How does a small protein hold on to a surface crowded with negative charge? The target, a HicB family antitoxin of a type II toxin-antitoxin system from a Dehalococcoidia bacterium, mixes aspartates and glutamates with aromatic rings and exposed backbone. Any polar group that a binder covers gives up water and needs something in return.

Target sequence: MSSKSLKYYLGLDYPVELTHESDDGGYWATEIIDLPGCVSHGDTPEEAIENLNEAKRLWIEDHLANGYDVPEPADARGFSGRVLLRLPKSVHYRLSRDAAREGISLNSHLVRLLVEASATRTALDALSESVEEHRTRIVALENRLGEREPITAGAD

Starting minibinder, 92 residues: MRVVVSEEEAKKIMEIIKKFKGARDKPLPTSSRPYVSINFMGPDRYLIQVKAGKVLIIVVQDKELFRELIEKLKKELGESKVVKKMKEVLNQ

Here is the predicted structure of the unmutated complex.
Amino acid sequence: MSSKSLKYYLGLDYPVELTHESDDGGYWATEIIDLPGCVSHGDTPEEAIENLNEAKRLWIEDHLANGYDVPEPADARGFSGRVLLRLPKSVHYRLSRDAAREGISLNSHLVRLLVEASATRTALDALSESVEEHRTRIVALENRLGEREPITAGAD
Amino acid sequence: MRVVVSEEEAKKIMEIIKKFKGARDKPLPTSSRPYVSINFMGPDRYLIQVKAGKVLIIVVQDKELFRELIEKLKKELGESKVVKKMKEVLNQ
């Protein structure tokens, strides 16, 4: 049985999943997967996150007070944050050139692109749900954005 | 799970929930429609959030207490959408 405190768990980095729902004129849902049932909502992402922060506190307080386990975030433990990419030579050249034009390292340029692509896919998934109601997809746009994924070599 | 409710329903739900131990409120920007969020948290625990101008959040600590809350809400709201959804969560 853990003797860890509320303060200890609130200091851990629990990833937050953020989803846009089209029902009821649209709203945002937030969830901490590692804490089952720790979910909240809001009309904006910021509101949903603020509500989730309070739900998280109550979730953990309740479980500690009643002797239940509080799971720790598993998502980052065993990951160094380092990855080896093998790129086609032409892609490597273009990315290096683009980074140099912006005055940043190739690594910094790649990190930004990967973060942006991840965020864009989430937004496009939410839009795709909305568009499906009108039988129109923004798939062509998403596919053009996603087809730049030669950065993500399937080298393993 | 989220259930849109009327302003009057939300206020009634808030008044009932405030009487339960551990209820917390939090001010929020106010432009949104009232709702109730009902989520199963694990062994007989339920997270309930009610929004109407502010957010009231509570963990209902066991199944019998959740039944009691459902019955109090049914008395005030009848077999409303909120009560029906809470019964669905209870019977999972």

All structures and outcomes here come from computation, not from experiment. Each mutant is made from the best design so far, the parent, and compared with it. Mutations are always in the binder.

What does V4E/R45L do? V4 rests against target D24, while R45 forms a salt bridge with target D62, hydrogen-bonds to N66 and touches Y68.

Prediction: The mutant is expected to bind more weakly, and it cannot be placed reliably on the target. A new acid beside D24 and a lost salt bridge could each be responsible.

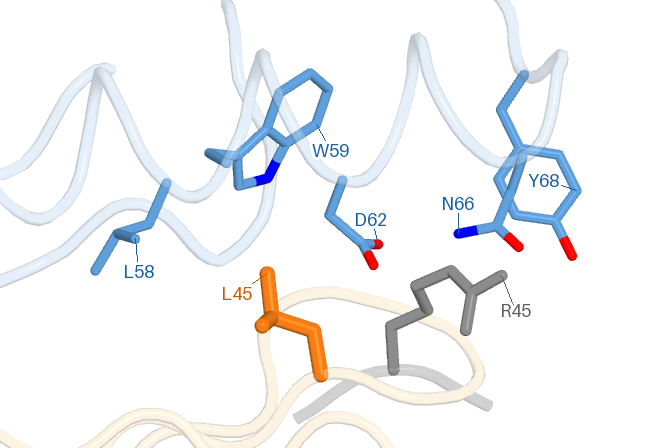
R45L near target D62, N66 and Y68, with the old side chain gray, the new one orange and target residues blue. In every panel, a dashed line is a polar contact in that particular model; the text counts only contacts that most of the models share.

What about V59N, at a valine that lies against target L58 and D62?

Prediction: It underperforms in silico, leaving the binding mode uncertain. A polar amide is probably a poor neighbour for leucine.

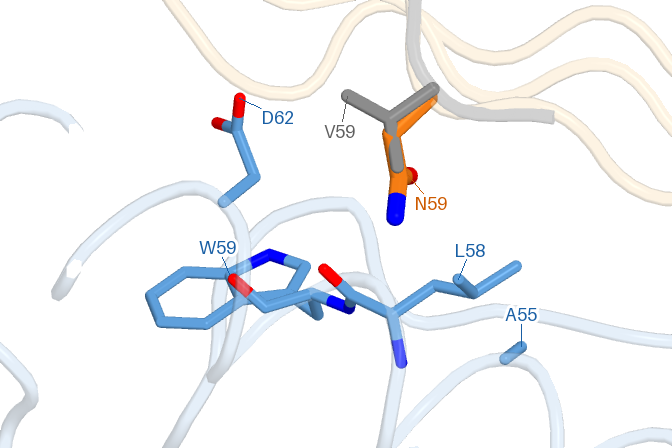
V59N laid onto the parent's pose, near target L58 and D62.

How does Q61G fare? This strand glutamine only grazes target D62.

Prediction: A large predicted gain makes this the new parent. Glycine has no lasting contact, but binder R2 gains a salt bridge to target D24. In the binder's loop, P29 and T30 meet target E50 and E47, while L28 and S32 release target E47 and D43. The benefit may be indirect, with glycine letting the binder settle differently.

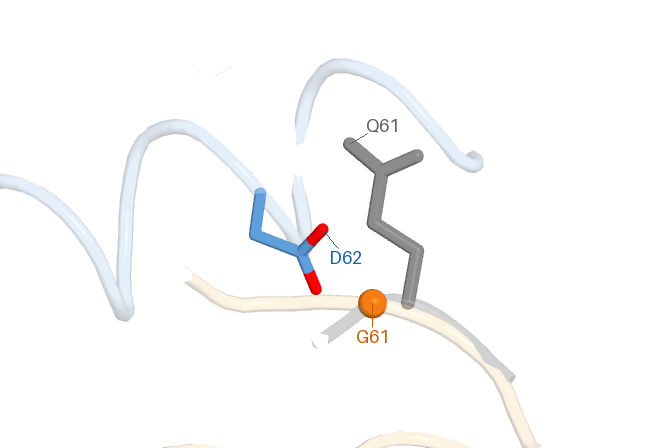
Q61G beside target D62.

What follows from R45M? In this parent, the arginine pairs with target D62 and touches H63 and Y68.

Prediction: Binding is predicted to be much weaker, and no dependable arrangement emerges. Methionine is long and flexible but neutral, which suggests that the charge matters.

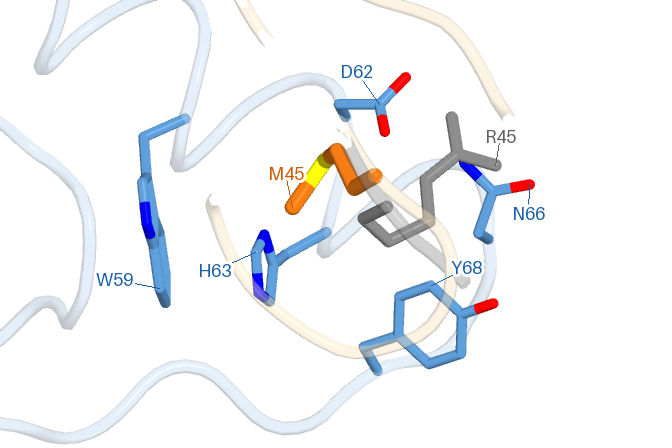
R45M near target D62, H63 and Y68.

And M41G/Q49S? M41 lies against target G37, W59 and H63, and Q49 hydrogen-bonds to target S40 and the backbone of V39.

Prediction: The pair is expected to reduce affinity sharply, and the complex is poorly defined. Shorter side chains probably forfeit both packing and hydrogen bonds, though the two effects cannot be separated.

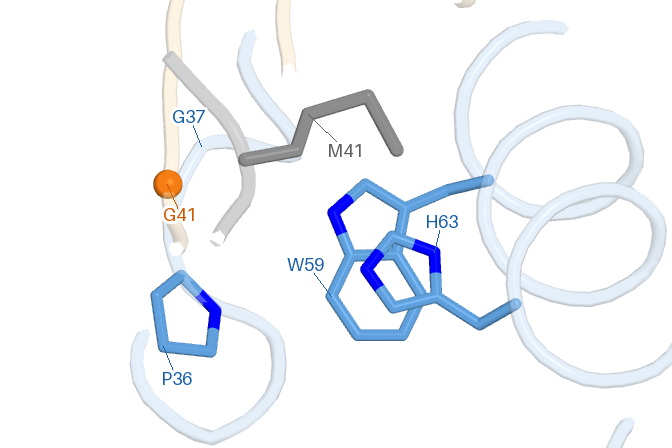
M41G near target G37, W59 and H63.

What happens with R2Y/K26L? R2 forms a salt bridge with target D24 and touches Y27 and H41, while K26 pairs with target E54.

Prediction: The mutant is predicted to bind more tightly, and both mutations carry forward. The salt bridges go, yet Y2 still meets target Y27 and H41, and L26 still meets E54. Binder N39 also reaches target V39. Packing may be worth more here than exposed ion pairs, but neither mutation can be credited alone.

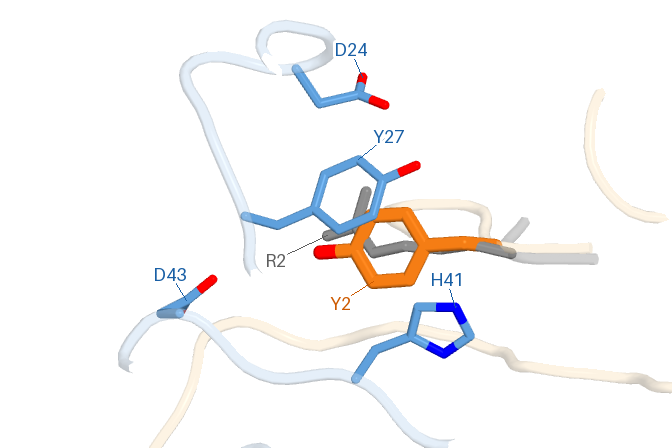
R2Y near target D24, Y27 and H41.

Where does R45I/K81Q lead? R45 engages target D62 and Y68, and K81, on a helix, just brushes target D24.

Prediction: The result is a large predicted loss, with no trustworthy placement. Given R45M, the missing arginine is the likelier cause.

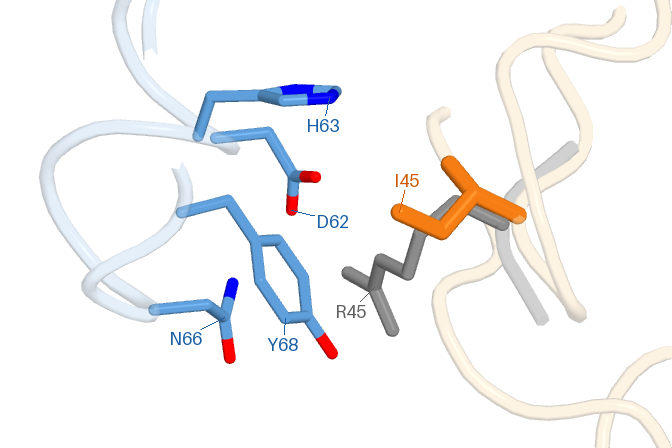
R45I laid onto the parent's pose, near target D62 and Y68.

What of S32Y/S37I? The serines hydrogen-bond to target E47 and H41, respectively.

Prediction: This mutant underperforms badly in silico, and its position on the target is unclear. Either larger side chain could break a hydrogen bond or crowd the interface.

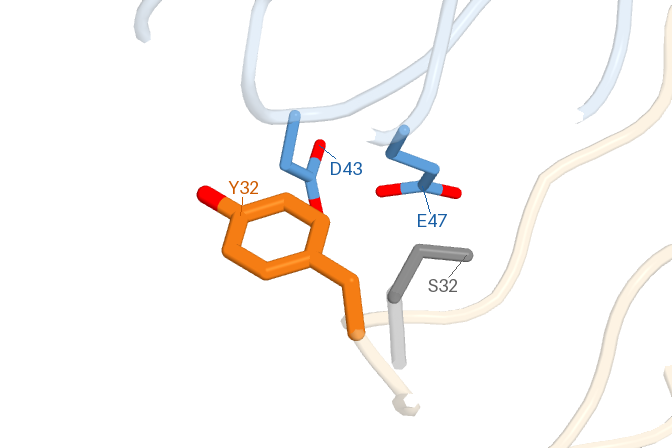
S32Y laid onto the parent's pose, near target D43 and E47.

How does T30S compare? The threonine touches target E47 and E50, hydrogen-bonding to E50 through both side chain and backbone.

Prediction: It is predicted to diminish binding. Serine keeps a hydroxyl but only skims E47. Binder S32 and K51 lose hydrogen bonds to target E47 and N51, although binder L28 now touches N51. Threonine's methyl group may help to hold the loop in shape.

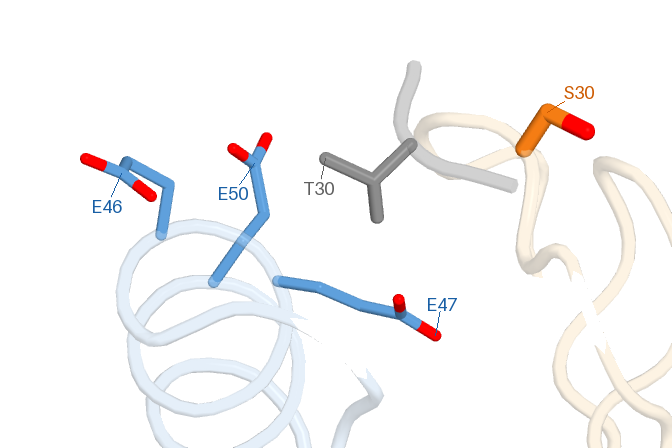
T30S near target E46, E47 and E50.

What does R45H bring, in place of the arginine that meets target D62 and Y68?

Prediction: Much weaker binding is expected. The binder sits differently, and the histidine finds no stable partner. Shorter and mostly neutral, it probably cannot reproduce the salt bridge.

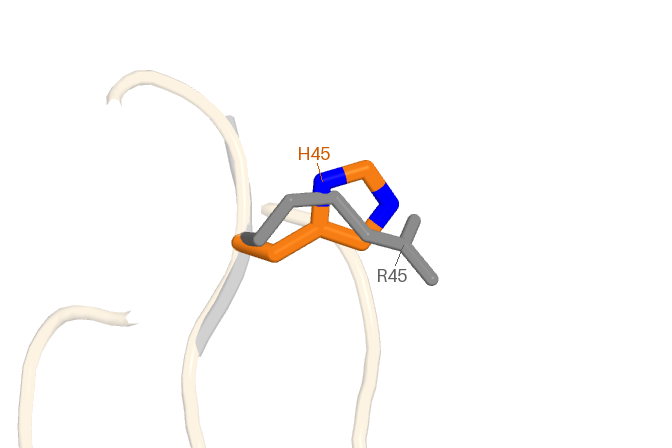
R45H, with the parent laid onto the mutant's pose.

And Y35F? The tyrosine lies against target H41 and hydrogen-bonds to its backbone and to target N51.

Prediction: The mutation is predicted to boost binding and joins the parent. Phenylalanine keeps the contact with H41 without either hydrogen bond. Perhaps those bonds do not repay the cost of taking the hydroxyl out of water.

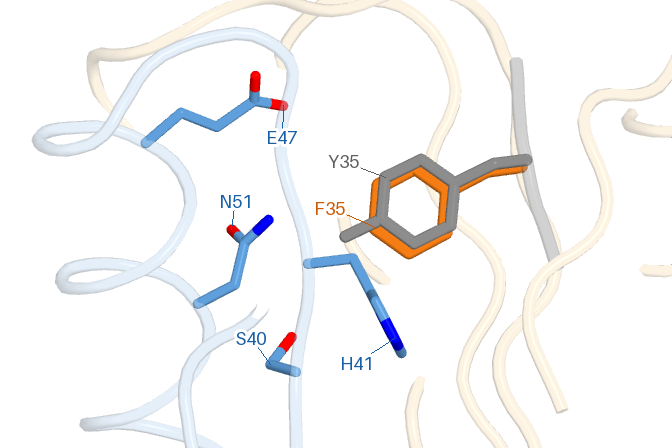
Y35F near target H41 and N51.

What does R45I do alone? The arginine still contacts target D62 and Y68.

Prediction: It is expected to reduce affinity greatly, and no convincing complex forms. Isoleucine needs no help from K81Q to cause such a loss, presumably because it leaves D62 unpaired.

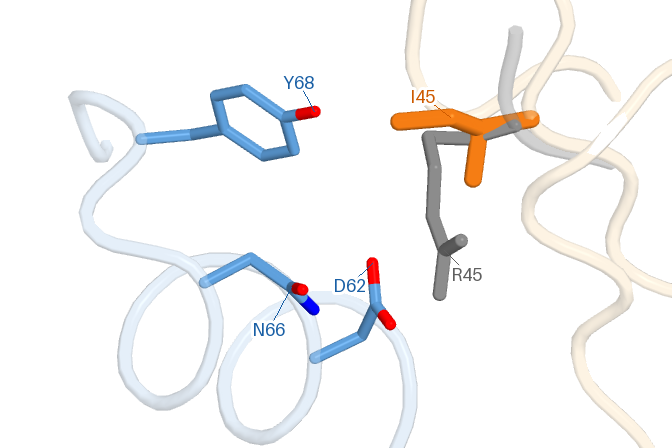
R45I laid onto the parent's pose, near target D62, N66 and Y68.

How about S32G/R33K? S32 hydrogen-bonds to target E47. R33 hydrogen-bonds to the backbone of target D24 and G26, and holds D43 by a salt bridge and a backbone hydrogen bond.

Prediction: This is a predicted loss. Lysine keeps the links to G26 and D43 but not D24, and glycine gives up E47, merely grazing D43. Binder L28 and T30 also shed contacts, while binder L56 and I58 gain some. A looser loop is a plausible cause, with either mutation contributing.

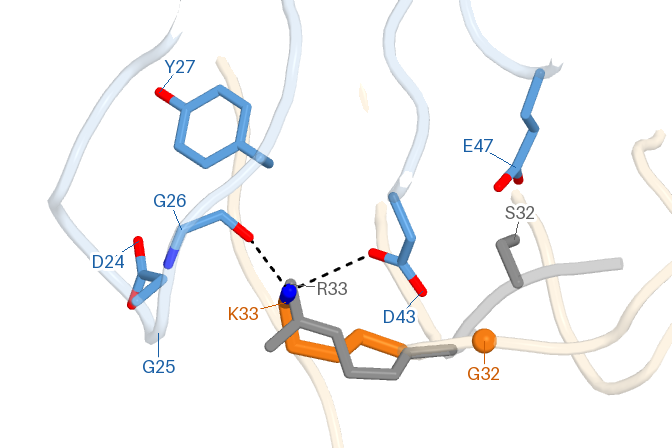
S32G/R33K near target D24, G26, D43 and E47.

What does K81Q do alone, at a lysine that now has no consistent target contact?

Prediction: Computed binding is essentially unchanged, so the parent stays. Glutamine also finds no partner, as fits a position outside the interface.

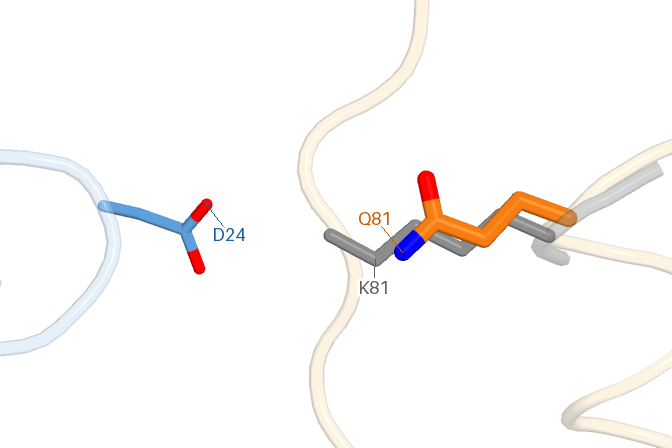
K81Q with target D24.

What comes of S32W, replacing the serine that touches and hydrogen-bonds to target E47?

Prediction: The mutant is predicted to bind far more weakly, with no well-defined fit. The indole is probably too bulky for this spot and lacks serine's hydroxyl.

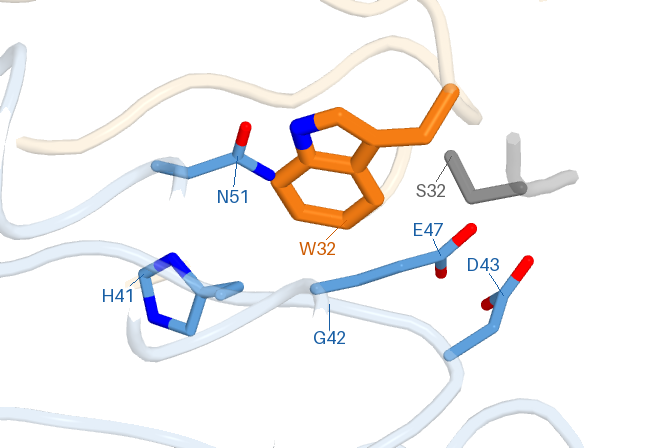
S32W near target H41, D43 and E47.

How does M41F behave? The methionine lies against target W59 and H63.

Prediction: It underperforms heavily in silico. Phenylalanine keeps both neighbours and adds target G37, so the local contacts do not explain the result. Binder L28, P29 and T30 lose contacts with target E54, E50 and E46, respectively, hinting that the rigid ring shifts the binder.

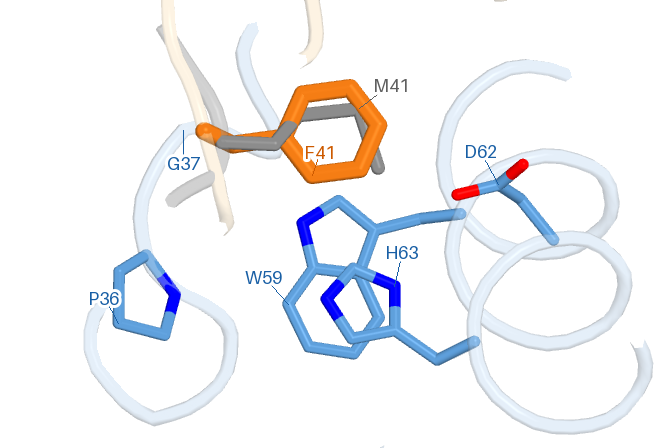
M41F near target G37, W59 and H63.

The best design carries R2Y/K26L/Y35F/Q61G. It is predicted to bind far more tightly than the start, and its interface is modelled with confidence.

Final sequence: MYVVVSEEEAKKIMEIIKKFKGARDLPLPTSSRPFVSINFMGPDRYLIQVKAGKVLIIVVGDKELFRELIEKLKKELGESKVVKKMKEVLNQ

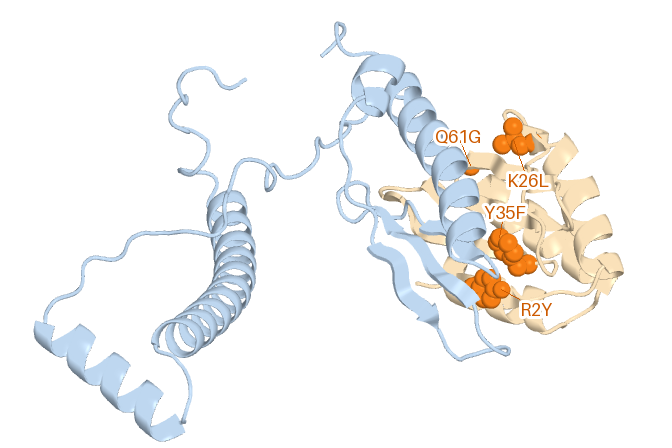
The final complex, with the target pale blue, the binder pale orange and side chains that differ from the start as orange spheres.

So what does this target want from a binder? The predictions favor positive charge in particular places, most clearly arginine at binder position 45, facing target D62. Methionine, histidine and isoleucine are all poor substitutes. Elsewhere they favor packing: binder F35 against target H41, a flexible M41 against target W59 and H63, and the jointly tested Y2 and L26 against target Y27, H41 and E54.

In the binder loop facing target D43, E47 and E50, they favor threonine at 30, a small serine at 32 and probably arginine at 33. Binder S37 and Q49 supply hydrogen bonds to the target's strand, though each is tested only alongside another mutation. Glycine is preferred to glutamine at binder position 61. The strand before it seems best kept hydrophobic, although its contacts with the target's helix pass from binder I57 and V59 at the start to L56, I58 and V60 at the end.

The changes to avoid are removing the charge at 45, adding bulk at 32, putting phenylalanine at 41 and placing asparagine at 59. Even on this acidic surface, the predictions reward well-placed salt bridges and hydrogen bonds more than their sheer number.